Engineer: What is the serine in the target's Asp-Ser-Leu motif? The target is the oxytetracycline polyketide synthase acyl carrier protein from actinomycetes: MTTRELLSLDDLRRILREAAGDDDTVDIDGDILDTPFVELGFDSLAILETVSRVSREFSVALPDEVVERCDTPRAFLEDVNRTLTGV

We start from this 93-residue minibinder: NEEDEGDPGGARARIIRRFKRQYNARLDRFERAMKRNYQEYLRELERNPGTMTEEEREEAERRFLRRQEFLKRLHGPDLFLLILKYARELARQ

Predicted structure:
């Protein structure tokens, strides 16, 4: 009945770029799904900012522990989209 | 990291520049997160001036302090590990 917009990899790339700000050393242009965020150049606060931006843009409440349990973009997308769909 | 076998001083300089960019980016991110937390706390106090109960004020303060500690817990270890990563990389030069 109600279909919520899902977070895509392209959405996540854009939001990660925004969270990185002026840090041009981050590596998000390739196949990043299974590369840990730390290896892509992101610290926990950058991911926390990403969570906050996703929460605002998709109007969903995401707990802080998403940062602690999602090591990769794939895990992040799956976790967030599970919340968006209620499953 | 590309190999730089002919210029050890150049390799060290590149490592230090990369470290400074990442280090400064992380400090800047931490400062912004701390500032936003404080600004949200102030907005909570000012949303209903004169009508906020003591319990509501105390709860706002507890939320602020808990999040401040949470931000420190995320930031500190990450920054320390960044320092160690680059110290090890420099030692290999």
């Amino acid at each position: 009945m109600t279909t919520r917009e899902l977070l895509s990899l392209d959405d996540l790339r854009r939001i990660l770029r925004e969270a990185a700000g002026d840090d041009d050393t981050v590596d998000i242009d390739g196949d990043i799904l299974d590369t840990p965020f730390v290896e892509l150049g992101f610290d926990s606060l950058a991911i926390l900012e990403t969570v906050s931006r996703v929460s605002r843009e998709f109007s969903v409440a995401l707990p802080d522990e998403v940062v602690e349990r999602c090591d990769t973009p794939r895990a992040f997308l799956e976790d967030v989209n599970r919340t968006l769909t209620g499953v | 990291n590309e190999e730089d076998e002919g210029d050890p001083g150049g390799a060290r300089a590149r490592i230090i520049r990369r470290f400074k960019r990442q280090y400064n980016a992380r400090l800047d991110r931490f400062e912004r997160a701390m500032k936003r937390n404080y600004q949200e706390y102030l907005r909570e106090l000012e949303r209903n001036p004169g009508t906020m109960t003591e319990e509501e004020r105390e709860e706002a303060e507890r939320r602020f302090l808990r999040r401040q500690e949470f931000l420190k817990r995320l930031h500190g270890p990450d920054l320390f590990l960044l320092i160690l990563k680059y110290a090890r990389e420099l030692a290999r030069q």

Analyst: That is Ser44, where such proteins carry their phosphopantetheine arm. It begins a helix, between Asp43 and Leu45, on an acidic surface facing the binder's two helices. All structures and binding outcomes here are computed, not measured.

Engineer: Would I regret ordering a binder with asparagine in place of Asp78 and leucine in place of Glu89?

Analyst: Probably; predicted binding gets much worse. Asp78, on the second helix, lies against the target's Asp43 and hydrogen-bonds to Ser44, backbone included. Asparagine loses the backbone bond and the Asp43 contact. Position 89 stays off the interface.

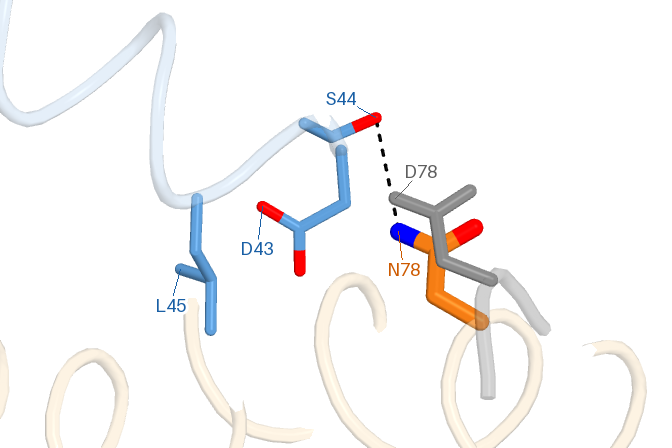
Asparagine in place of Asp78 near target Asp43, Ser44 and Leu45, with the old side chain gray, the new one orange and target residues blue. Here and below, any dashes link polar atoms that lie close in one sampled model; some don't hold up in repeat predictions, and the text doesn't count them.

Engineer: What is your estimate for lysine in place of Arg26 with leucine in place of Phe70?

Analyst: It weakens binding, by this estimate. Lys26, on the first helix, keeps the salt bridge to target Asp43 but no longer nestles against it, and the binder's Arg29 loses its own bridge there. Leu70 still meets target Leu48 and Asp64. Either substitution could be responsible.

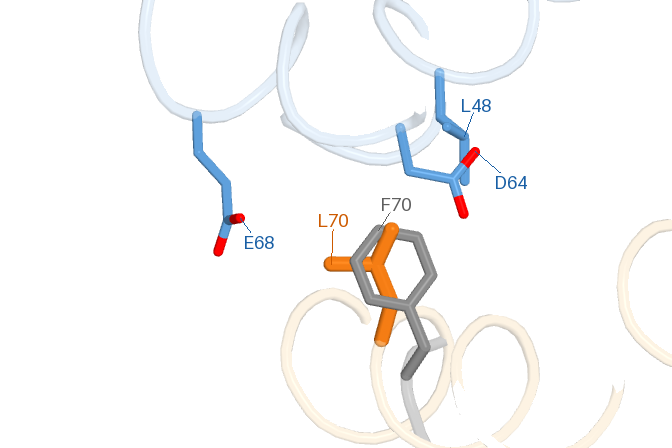
Leucine in place of Phe70, with target Leu48, Asp64 and Glu68.

Engineer: Is glycine in place of Ala25 with tyrosine in place of Arg26 a gain or a loss?

Analyst: A predicted loss. Glycine gives up alanine's contact with target Asp23 and generally destabilizes helices. Tyrosine rests against target Asp43 and Leu45, but cannot form arginine's salt bridge.

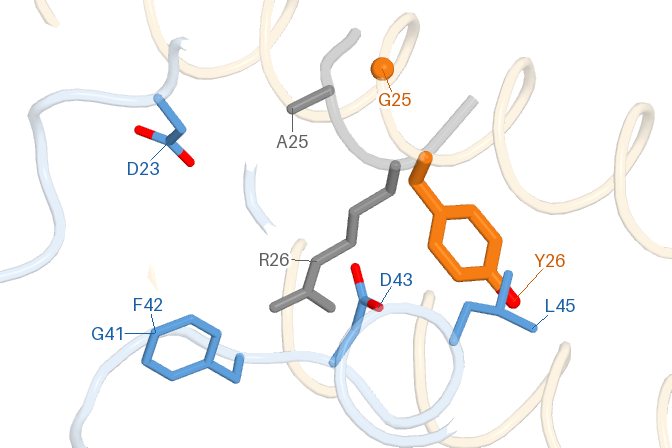
Glycine in place of Ala25 and tyrosine in place of Arg26, near target Asp23, Asp43 and Leu45.

Engineer: Would I regret isoleucine in place of Leu71 with tyrosine in place of Leu74?

Analyst: Probably; modelled binding gets worse. Ile71 meets target Leu45 more fully, but Tyr74 leaves it and hydrogen-bonds to target Glu68. A polar bond may be poor compensation for lost leucine-to-leucine packing.

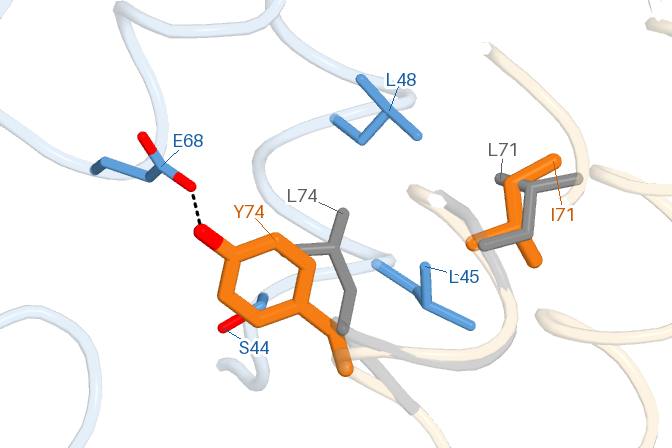
Isoleucine in place of Leu71 and tyrosine in place of Leu74, near target Ser44, Leu45 and Glu68.

Engineer: How do you rate tyrosine in place of Ala25 with leucine in place of Arg29?

Analyst: It weakens binding greatly, by this estimate, and the mutant cannot be placed reliably on the target. Arg29 pairs with target Asp43 while lying against Leu45 and Ala46. Leucine can supply the hydrocarbon but not the charge, though tyrosine's bulk may also matter.

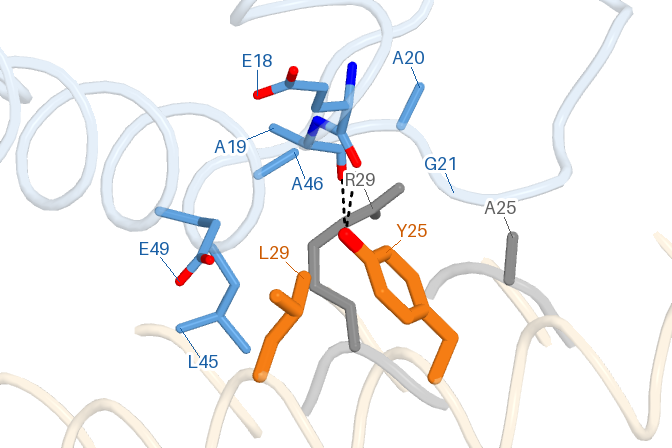
Tyrosine in place of Ala25 and leucine in place of Arg29, with target Ala20, Leu45 and Ala46.

Engineer: Gain or loss for lysine in place of Ala25 with tyrosine in place of Arg32?

Analyst: A predicted gain, so this becomes the parent sequence. The contacts hardly explain it: Lys25 only grazes target Ala20, Asp22 and Asp23, and position 32 has no lasting partner before or after.

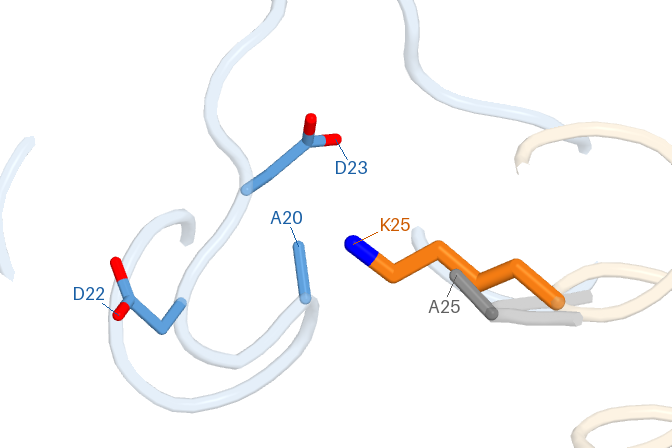
Lysine in place of Ala25, with target Ala20, Asp22 and Asp23.

Engineer: Is arginine in place of Asp28 with asparagine in place of Asp78 an order I'd regret?

Analyst: Probably; expected binding falls far below the parent sequence. Position 28 engages nothing either way, while Asn78 loses the hydrogen bonds to target Ser44, the likelier cause.

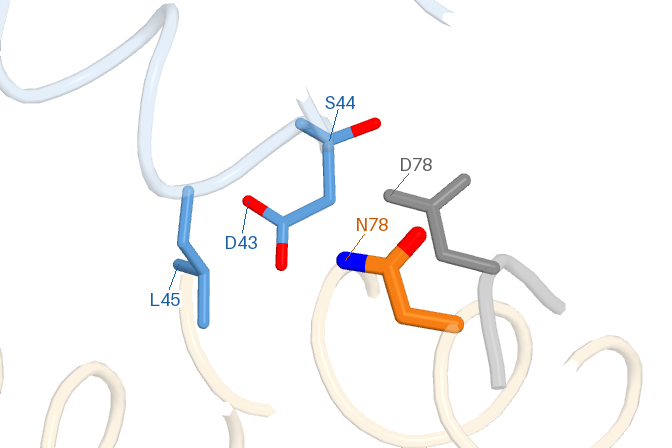
Asparagine in place of Asp78, with target Asp43, Ser44 and Leu45.

Engineer: What is your estimate for leucine in place of Arg21 with arginine in place of Lys25?

Analyst: It weakens binding, by this estimate. Arg25 gains a salt bridge to target Asp23, but Leu21 forfeits the one to Asp24. The charge may be worth more at position 21.

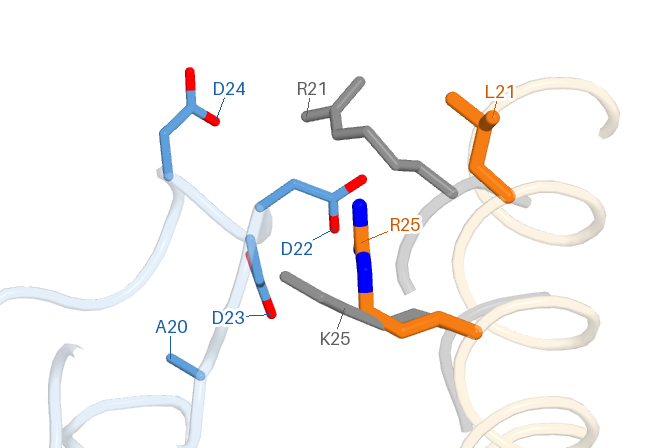
Leucine in place of Arg21 and arginine in place of Lys25, near target Asp23 and Asp24.

Engineer: Is methionine in place of Arg21 with lysine in place of Arg29 a gain or a loss?

Analyst: A large predicted loss. Met21 drops the bridge to target Asp24. Lys29 still pairs with Asp43 but misses Ala46, and the binder's Phe30 and Leu74 come away from target Leu45. Charge alone may not suffice at 29.

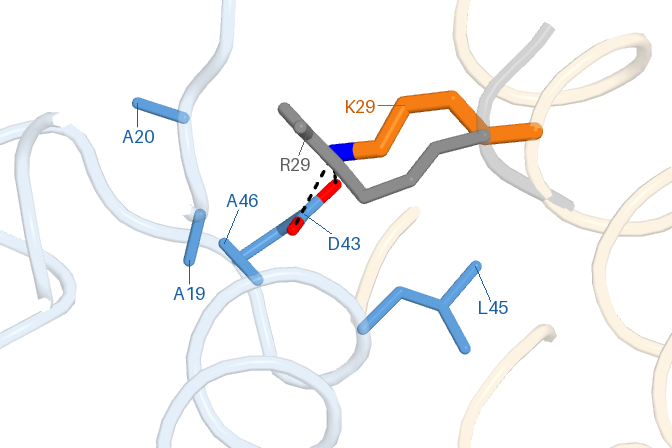
Lysine in place of Arg29, with target Asp43, Leu45 and Ala46.

Engineer: Would I regret lysine in place of Arg21 with serine in place of Asp78?

Analyst: Probably; computed binding is far worse. Lys21 switches from target Asp24 to Asp22. Ser78 hydrogen-bonds to Asp43 and abandons Ser44, so relieving the repulsion between aspartates does not rescue this mutant.

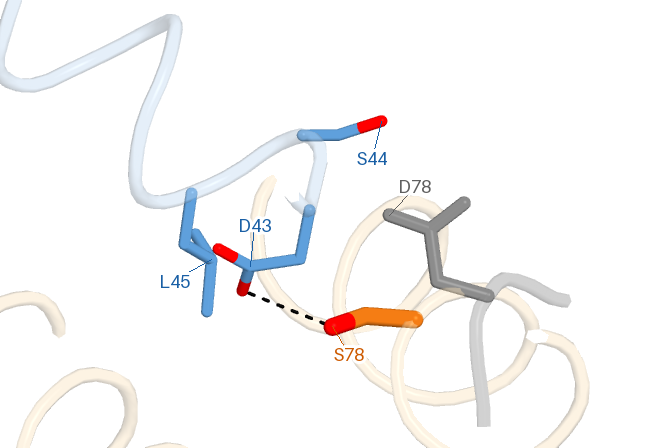
Serine in place of Asp78, with target Asp43, Ser44 and Leu45.

Engineer: How do you rate isoleucine in place of Lys25 with lysine in place of Glu89?

Analyst: It strengthens binding, by this estimate, and becomes the parent sequence. Ile25 settles against target Asp23, while the binder's Arg21 and Arg29 gain backbone hydrogen bonds to target Asp22 and Ala20, respectively. Lys89 has no steady partner, though its charge may suit an acidic target, so neither substitution gets sole credit.

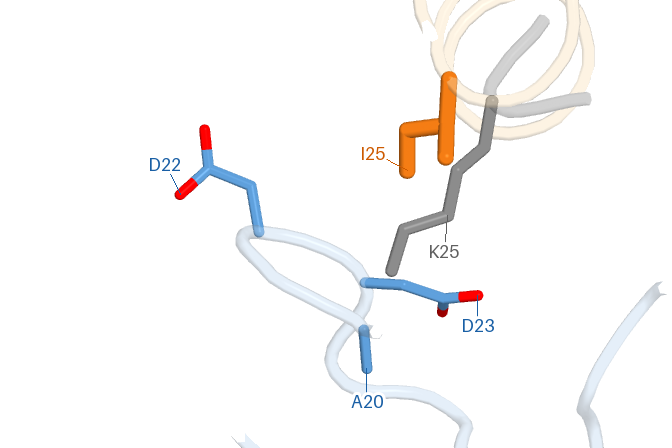
Isoleucine in place of Lys25, with target Ala20, Asp22 and Asp23.

Engineer: Gain or loss for lysine in place of Arg36 with isoleucine in place of Leu71?

Analyst: A predicted gain, and both carry forward. Lys36, like arginine, pairs with target Glu49 and hydrogen-bonds to Ser52, close to the like-charged Arg56. Ile71 sits against target Leu45, which leucine only brushed, and the binder's Tyr32 reaches Glu49. That packing may outweigh Phe70 leaving target Leu48.

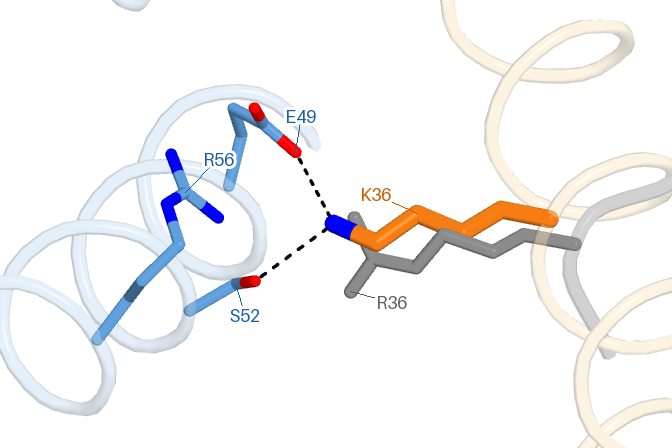
Lysine in place of Arg36, with target Glu49, Ser52 and Arg56.

Engineer: Would I regret serine in place of Glu40 with asparagine in place of Asp78?

Analyst: Probably; predicted binding gets worse. Position 40 is off the interface. Asn78 keeps the hydrogen bonds to target Ser44 here, but the binder's Ile71 and His75 slip off target Leu45.

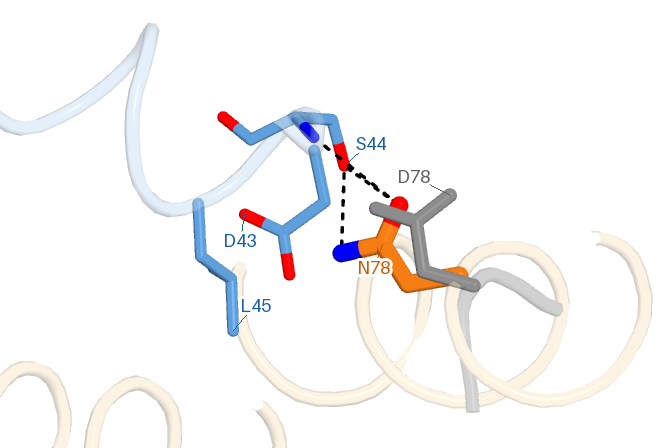
Asparagine in place of Asp78, with target Asp43, Ser44 and Leu45.

Engineer: What is your estimate for threonine in place of Asp7 with alanine in place of Glu58?

Analyst: It preserves binding, by this estimate. Neither position, in a loop and the second helix respectively, engages the target before or after. The parent sequence stays.

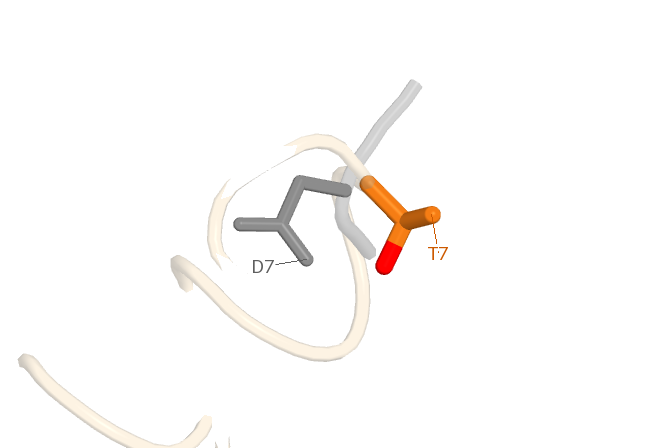
Threonine in place of Asp7, with no target residue near enough to draw.

Engineer: Is histidine in place of Arg26 with asparagine in place of Asp78 a gain or a loss?

Analyst: A large predicted loss. His26 adds a hydrogen bond to target Asp43 and Asn78 still holds Ser44, yet Ile71 and His75 again leave target Leu45. Histidine is also mostly uncharged, which may suit this acidic patch less than arginine.

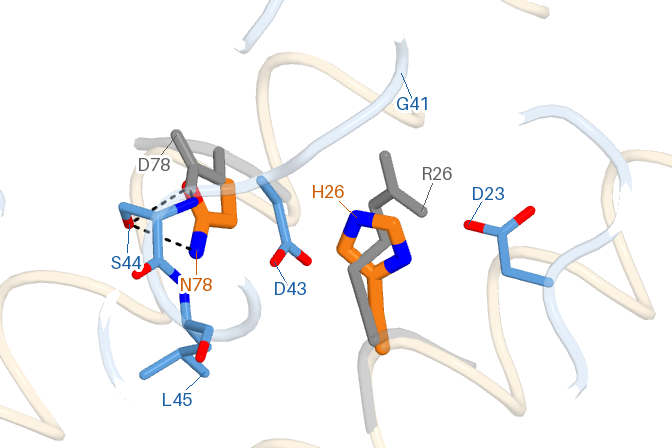
Histidine in place of Arg26 and asparagine in place of Asp78, near target Asp43, Ser44 and Leu45.

Engineer: Would I regret asparagine in place of Asp78 with tyrosine in place of Leu81?

Analyst: Probably; modelled binding gets worse. Tyr81 newly reaches target Val38 and Asn78 keeps its hydrogen bonds, but the same Leu45 contacts go. I infer that aspartate's charge matters, since the start of a helix, as at target Ser44, favors a nearby anion.

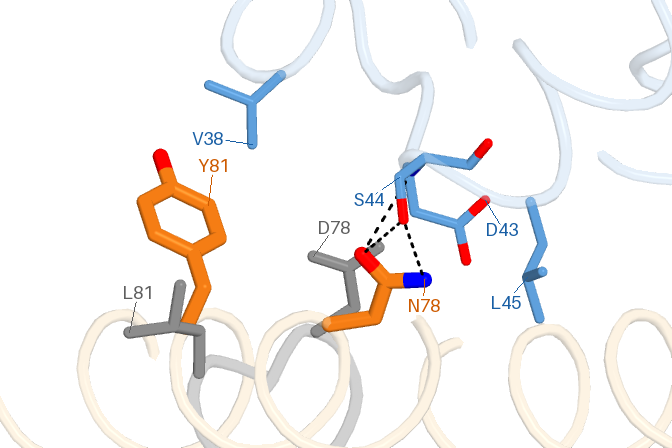
Asparagine in place of Asp78 and tyrosine in place of Leu81, near target Val38, Asp43 and Ser44.

Engineer: How do you rate serine in place of Glu40 with lysine in place of Pro49?

Analyst: It preserves binding, by this estimate, and is not carried forward. Neither binder position touches the target, though Tyr32 loses target Glu49. This suggests that Asn78 accounts for the earlier loss alongside Ser40.

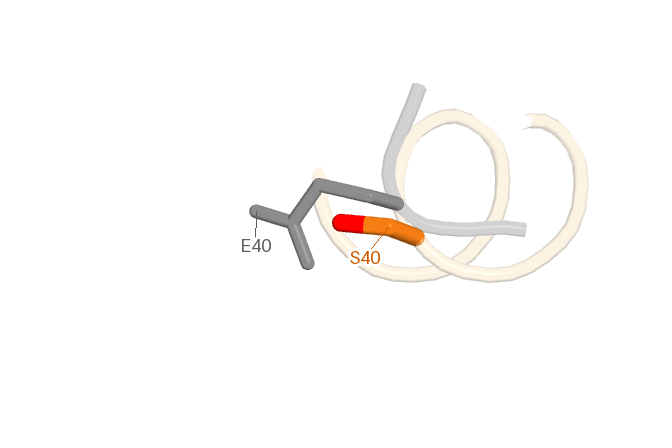
Serine in place of Glu40, with no target residue near enough to draw.

Engineer: Gain or loss for methionine in place of Arg29 with methionine in place of Phe70?

Analyst: A large predicted loss. Met29 keeps only target Leu45, giving up Ala46, the salt bridges to Asp23 and Asp43, and the backbone bond to Ala20. Met70 keeps target Asp64 but loses Glu68. Arginine's lost network seems the likelier cause.

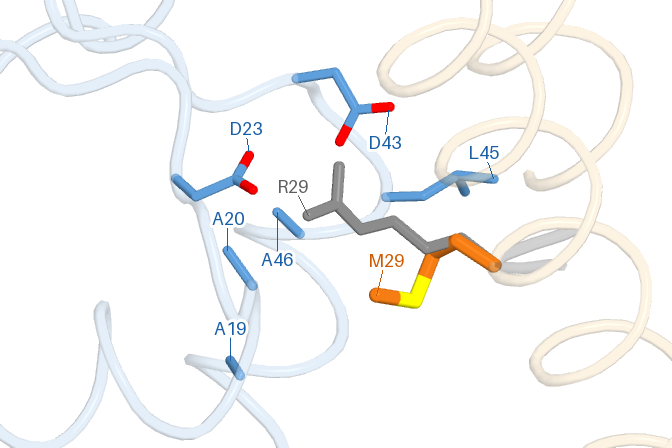
Methionine in place of Arg29, with target Ala20, Asp23, Asp43 and Leu45.

Engineer: Would I regret tyrosine in place of Ile25 with phenylalanine in place of Arg29?

Analyst: Probably; expected binding is far worse, and no dependable arrangement of the complex emerges. Phenylalanine cannot make arginine's salt bridges, and the rings may crowd the target around Asp23.

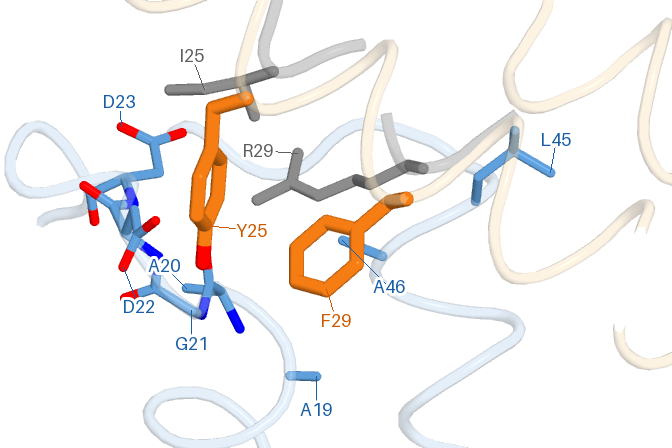
Tyrosine in place of Ile25 and phenylalanine in place of Arg29, laid onto the parent's pose near target Ala20, Asp23 and Leu45.

Engineer: Which design comes out best?

Analyst: The parent sequence carrying Ile25, Tyr32, Lys36, Ile71 and Lys89. It has a confidently modelled interface and is predicted to bind far better than the start: NEEDEGDPGGARARIIRRFKRQYNIRLDRFEYAMKKNYQEYLRELERNPGTMTEEEREEAERRFLRRQEFIKRLHGPDLFLLILKYARKLARQ

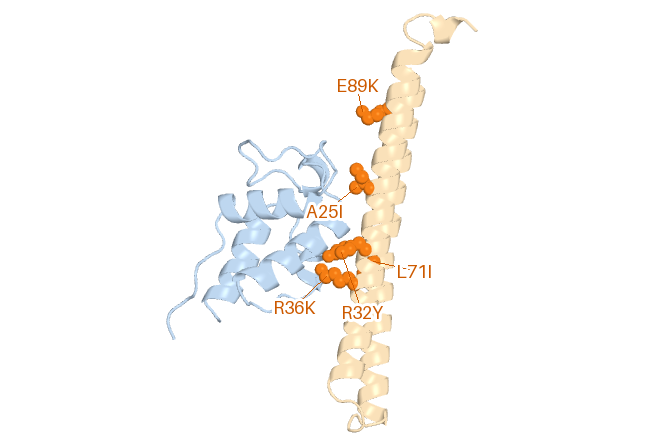
The final complex, target pale blue and binder pale orange, with side chains that differ from the start as orange spheres.

Engineer: So what does this target want?

Analyst: The predictions favor aspartate at binder position 78 for the target's Ser44, despite Asp43 nearby, and arginine at 29, linking target Asp23 and Asp43 while lying against Leu45 and Ala46. Around target Leu45, they favor the packing of Phe30, Ile71, Leu74 and His75, with Phe70 alongside and isoleucine at 25 against target Asp23.

The acidic rim suits cations: binder Arg21 for Asp24, Arg26 near Asp43, Lys36 for Glu49, Arg67 for Asp64 and Arg73 for Glu68. The predictions argue against neutralizing 78, replacing the arginines at 21, 26 or 29, and putting tyrosine at 74 or glycine or tyrosine at 25. Every mutant pairs two substitutions, so each single-position preference remains an inference.